The surface this nanobody covers on a Bacillus holin is mostly helical and largely hydrophobic, with a tryptophan and a short tail at its C-terminal end.

Target sequence: MIEITVMIGIVVGLSQIGKTIGLQTKYVPLLNLTLGIMLGVLFLDGDTKANVFQGIIIGVLVQKIYKTWTY

Starting nanobody: QVQLQESGGGLVQAGDSLRLSCTTSGSTSRLLAMGWFRQAPGEEREFGASIFPLGVTNYADSVKGRFTISRDNAKNTVYLQMNSLKAEDTAVYYCAAMYLTNPQGAELETYWGQGTQVTVSS

The two are predicted to dock like this:
Amino acid sequence: MIEITVMIGIVVGLSQIGKTIGLQTKYVPLLNLTLGIMLGVLFLDGDTKANVFQGIIIGVLVQKIYKTWTY
Amino acid sequence: QVQLQESGGGLVQAGDSLRLSCTTSGSTSRLLAMGWFRQAPGEEREFGASIFPLGVTNYADSVKGRFTISRDNAKNTVYLQMNSLKAEDTAVYYCAAMYLTNPQGAELETYWGQGTQVTVSS
């Protein structure tokens, strides 16, 4: 079972790799949301609707954190 | 209630190194991130460094390459290794811990230490 805090760390790390290889900052929120949903669908054991919803929450959390703790 | 205890601050000369430590009293199950922020006299508190699960680290441009954040998972302790210190690094350094309080509601809580003074003389 992958904890949600670890999933958030993965999204933060992948988003930083994306910026390093040239992704424009204006697309980072979309990347965070997309990665959150993908991790939710792939790694959570709920039904599809619950997994997508949790994935959206992960993406929103990463976006909130990214503005202050990753500068 | 989560409490943070900083240590390691002090007076050093430019070019010296200093290591800060911060220990959280809270559970690790919901601990999302730890980090260091700093506040120089007359300025607003600014981000310094942070560490996320799996060792993902972030640094402000002003400290990148000189400061290193690390975490000891067994001790709930985060360290900030500050190398090549400059007078402009003089500030009160605050440890911060971010907890995920309700993952279904996207709720986060940040706890702050009382701060430790770092003074770098030229």

Numbering runs sequentially along each chain, without an antibody scheme. Initially, the binder's A33, F37, F47, S50, F52, A96 and M98 surround target W69, while its CDRs also reach the target's N-terminal helix and the patch around L61 and I65. All structures and outcomes here are computed, with changes in binding reflecting how a structure predictor rates each interface.

## Mutant 1: R30G/A33V

R30G/A33V, in CDR1, ranks about level with the starting design. Binder position 30 only grazes target T5 as either arginine or glycine. Valine at 33 rests against target W69 as alanine does, so its extra bulk finds no new partner.

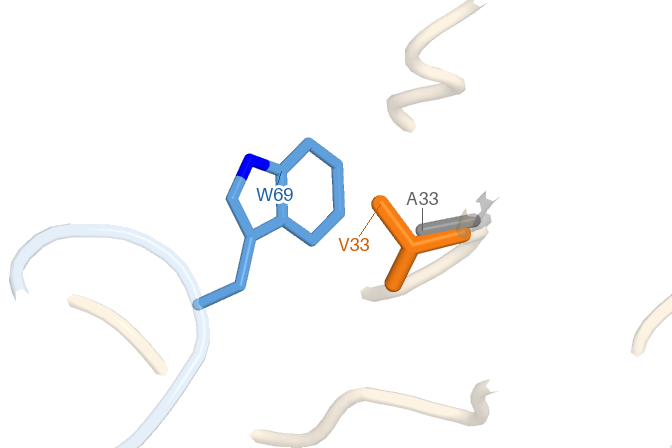
A33V beside target W69, with the old side chain in gray, the new one in orange and target residues in blue. These views use one predicted model apiece and draw its polar contacts as dashes; the text follows the consensus of the predictions, so the two can differ.

## Mutant 2: S29Y/F52M

With S29Y/F52M, the modelled interaction hardly changes. In CDR1, tyrosine gives up the serine's faint touch on target T5. In CDR2, methionine keeps the phenylalanine's contacts with target V12, I65 and W69, suggesting that a flexible hydrophobic chain can substitute for the ring.

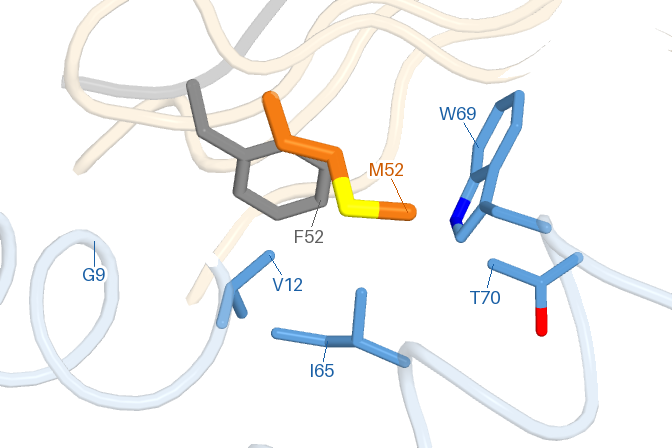
F52M among target G9, V12, I65, W69 and T70.

## Mutant 3: Y59T/E107T

Y59T/E107T is expected neither to help nor to hurt. The CDR2 tyrosine only brushes target Y71, and neither threonine nor the original CDR3 glutamate engages the target consistently. The starting design remains the running best.

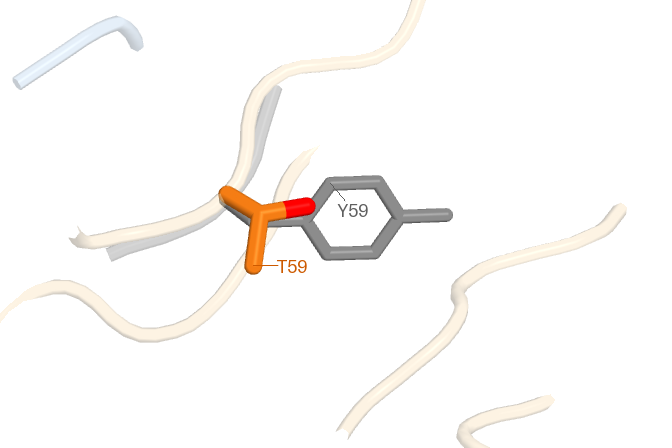
Y59T, with no target residue near enough to draw.

## Mutant 4: P103F

P103F is predicted to strengthen binding and becomes the running best. The CDR3 proline only skims target I4 and Q54, whereas phenylalanine settles against both and against I57, I58 and L61. Binder L100 lets go of target I4, and binder F37 of target T68, but covering this greasy patch with a large ring probably outweighs those losses.

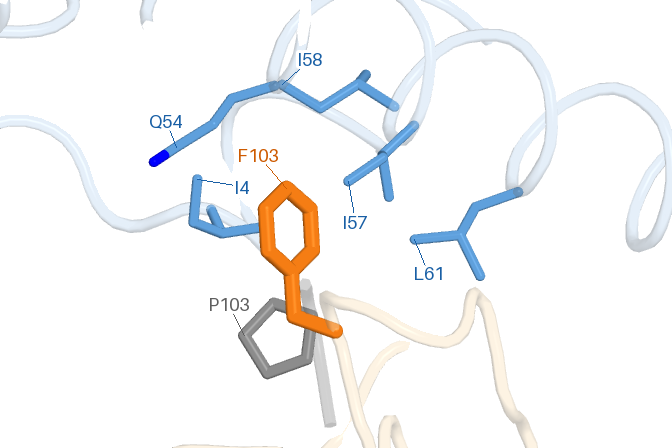
P103F with target I4, Q54, I57, I58 and L61.

## Mutant 5: S29T

S29T leaves the ranking essentially unchanged. Neither side chain at this CDR1 position stays in contact with the target, so the added methyl group has nothing there to cover.

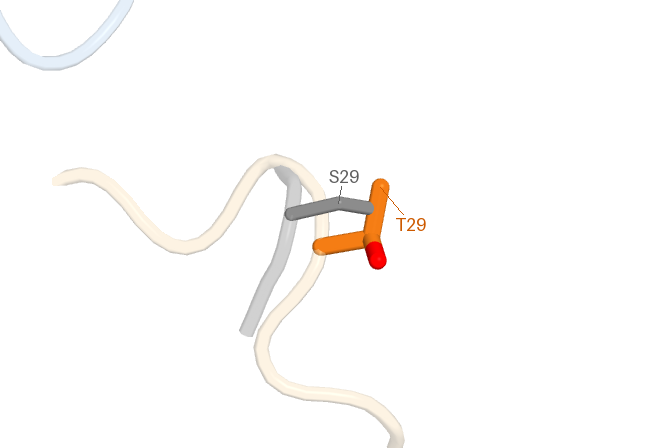
S29T, with no target residue within drawing distance.

## Mutant 6: S50N

S50N is computed to be roughly neutral. In CDR2, asparagine still lies against target W69 but lacks the serine's hydrogen bond to its backbone. That bond may be dispensable, or offset by new contacts such as binder L32 with target I65.

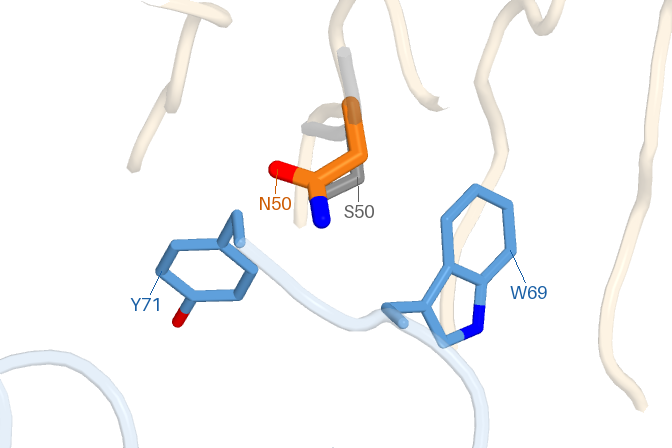
S50N next to target W69 and Y71.

## Mutant 7: Y59A

Y59A ranks alongside the running best. Neither tyrosine nor alanine makes a lasting target contact here. Together with the earlier threonine, this suggests that the binder's side chain at 59 contributes little to the interface.

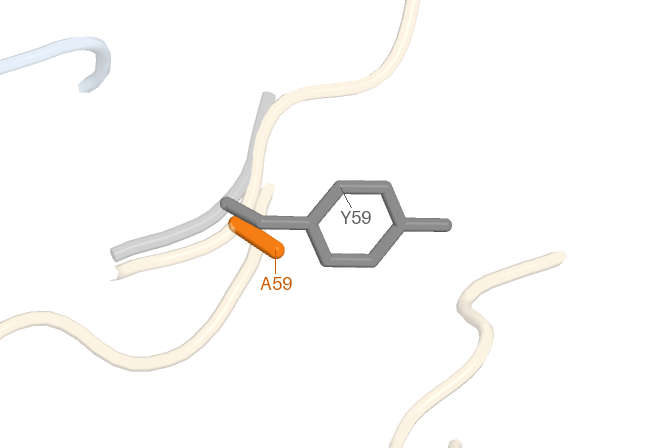
Y59A, with no target residue close enough to appear.

## Mutant 8: L100I

L100I makes little difference to predicted binding. The CDR3 leucine leans on target L61, while isoleucine only grazes target I4, T5 and I8. Gains elsewhere, including a backbone hydrogen bond from binder T57 to target Q16, may compensate.

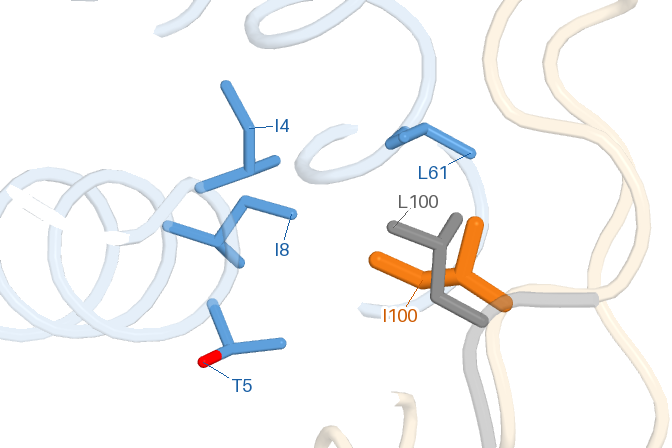
L100I near target I4, T5, I8 and L61.

## Mutant 9: L31G/P53F

For L31G/P53F, the modelled interaction stays about as strong. Glycine in CDR1 drops a marginal contact with target T5, and phenylalanine in CDR2 keeps target V6 but loses T5. Binder R30 gains a salt bridge to target E3, while hydrophobic contacts from binder L32, L54 and V56 disappear. The running best still carries only P103F.

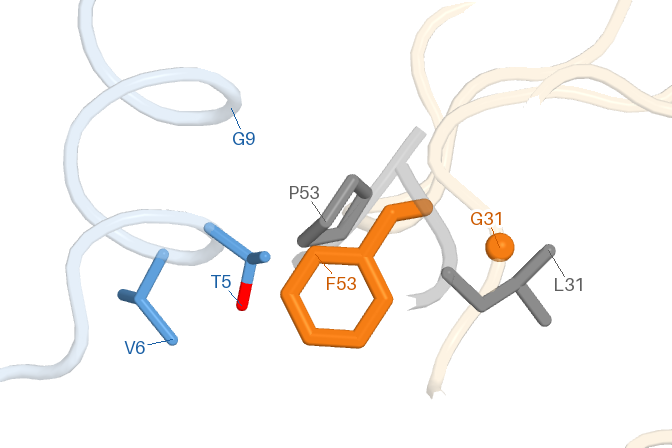
P53F and L31G with target T5, V6 and G9.

## Mutant 10: Q104Y/L108K

Q104Y/L108K is computed to be favorable, and both CDR3 mutations are carried forward. Tyrosine lies against target F53 and I57, which glutamine only brushes. Lysine trades the leucine's contacts with target L61 and I65 for one with K64, presumably through its hydrocarbon stem, since both tips are positive. Extra hydrophobic coverage by the tyrosine is a plausible explanation, but neither mutation is tested alone.

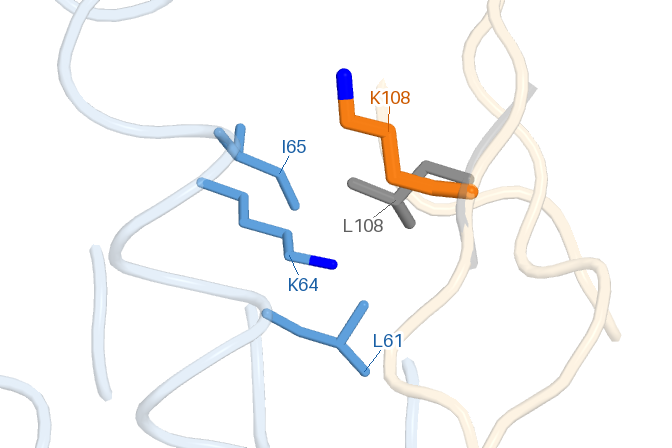
L108K beside target L61, K64 and I65.

## Mutant 11: F52Q/Y104W

F52Q/Y104W ranks far lower than the running best and is dropped. The prediction no longer places the binder reliably, so the new contacts are unknown. Glutamine puts a polar amide where phenylalanine meets target V12, I65, W69 and T70, and tryptophan enlarges the ring that meets target F53 and I57. Either change, or both, could be responsible.

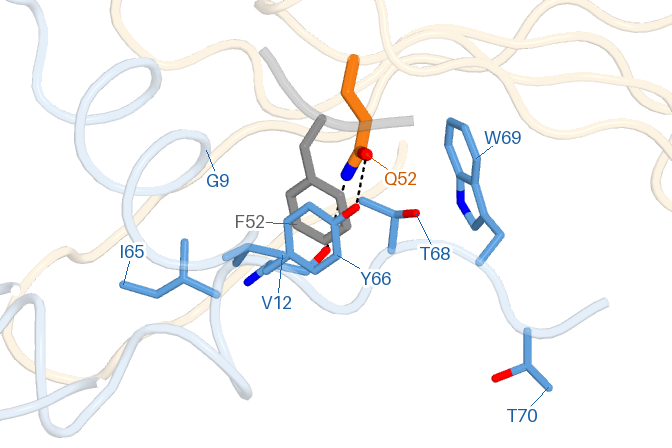
F52Q with target G9, V12, I65, Y66, T68, W69 and T70.

## Mutant 12: P53A

P53A is expected to help and joins the running best. The CDR2 proline touches target T5 and V6, and alanine retains only V6, so the contacts do not explain the gain. Since phenylalanine brought no benefit alongside L31G, small size may matter as well as release from proline's rigid backbone.

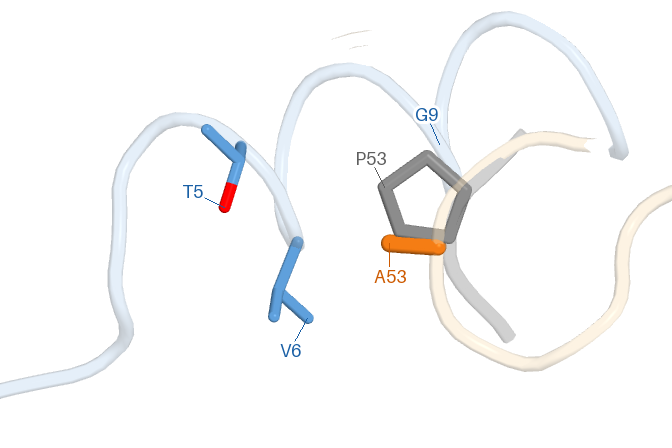
P53A facing target T5, V6 and G9.

## Mutant 13: L54A/M98E

With L54A/M98E, the modelled interaction gets stronger, and the pair is kept. In CDR2, alanine retains target V6 and exchanges I10 for G9, while binder F52 also reaches target G9 and binder A53 meets target T5. A small side chain may let the loop sit closer to this glycine-bearing helix face.

In CDR3, glutamate preserves the methionine's contacts with target I65 and W69 and adds a hydrogen bond to W69. Both changes make chemical sense, but their contributions cannot be separated.

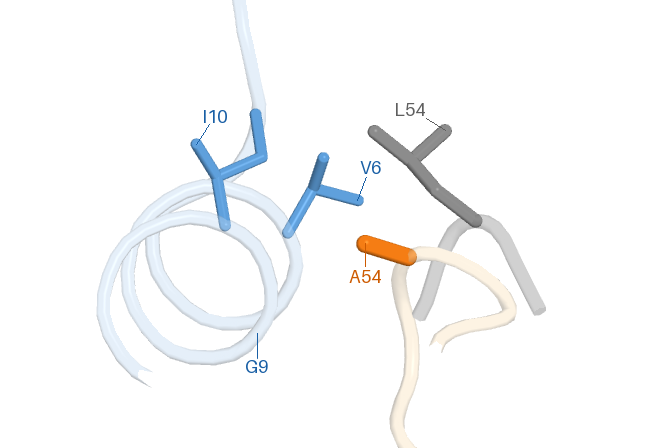
L54A against target V6, G9 and I10.

## Mutant 14: G35Y

G35Y is predicted to weaken binding sharply and is discarded. Glycine, at the end of CDR1, hardly reaches target W69, while tyrosine presses against W69 and T68. However, binder A33 and F37 lose W69, and binder S50 loses its hydrogen bond to that residue's backbone. The ring likely crowds the space the tryptophan needs, despite new contacts from binder N58 and E98.

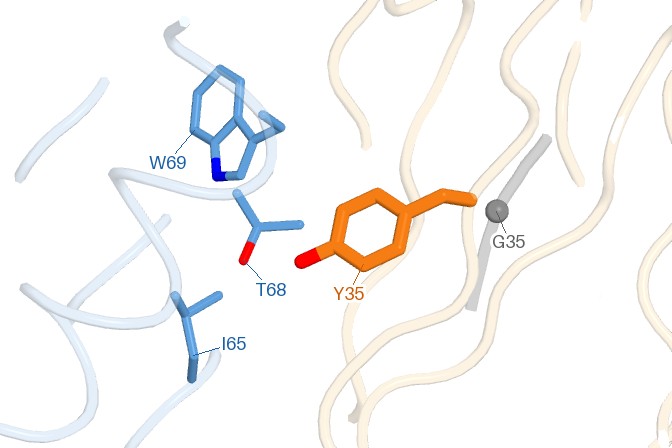
G35Y with target I65, T68 and W69.

## Mutant 15: F103L

F103L is computed to be unfavorable, so the phenylalanine stays. Leucine holds on to target I57 but gives up I4, Q54, I58 and L61. Although hydrophobic, it seems too small to span the patch.

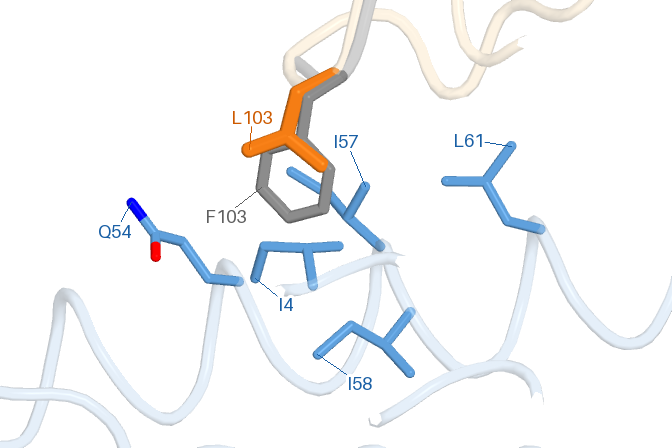
F103L amid target I4, Q54, I57, I58 and L61.

## Mutant 16: A96S/F103L

A96S/F103L, both in CDR3, is expected to hurt and is set aside. Serine touches target W69 just as alanine does. Leucine reaches only target I4 and I57, and binder Y104 loses its own contact with I57. Because F103L ranks lower by itself, the missing ring is probably enough to explain the result.

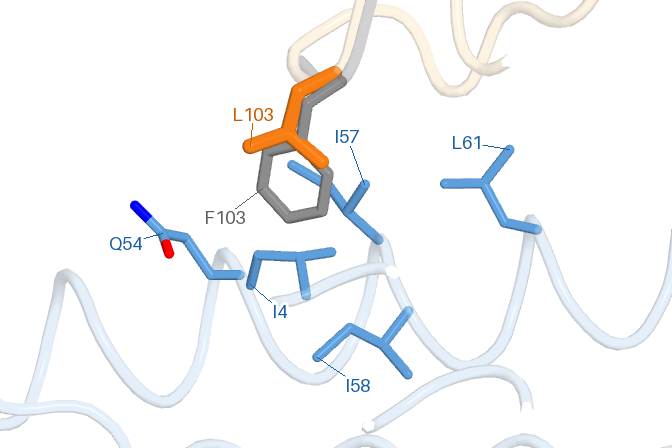
F103L in the double mutant, with target I4, Q54, I57, I58 and L61.

## What the target wants

The overall best design carries P53A/L54A/M98E/P103F/Q104Y/L108K. It ranks far higher than the start, with a confidently predicted interface.

Final nanobody: QVQLQESGGGLVQAGDSLRLSCTTSGSTSRLLAMGWFRQAPGEEREFGASIFAAGVTNYADSVKGRFTISRDNAKNTVYLQMNSLKAEDTAVYYCAAEYLTNFYGAEKETYWGQGTQVTVSS

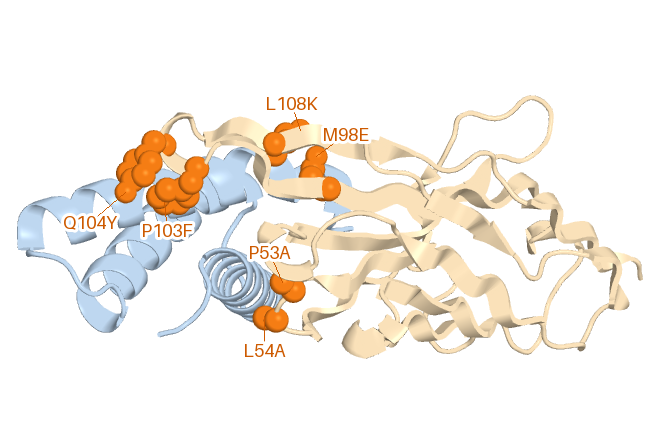
The final complex, with the target in pale blue, the binder in pale orange and side chains that differ from the start as orange spheres.

The predictions favor a large aromatic at binder 103, spanning target I4, Q54, I57, I58 and L61, where proline and leucine both fare worse. Tyrosine at binder 104 extends that coverage to target F53, though its benefit is seen only together with K108.

Around target W69, they favor a roomy, mostly hydrophobic cradle formed by binder A33, F37, F47, S50, F52, A96 and E98, with glycine at 35 leaving space. Binder 52 accepts phenylalanine or methionine, and glutamate at 98 offers a hydrogen bond. Against target T5, V6 and G9, small residues are preferred: alanine at binder 53 and, paired with E98, at 54.

The changes to avoid are bulk at binder 35, a smaller side chain at 103 and the F52Q/Y104W combination. Substitutions at peripheral binder positions such as 29 and 59 make little predicted difference.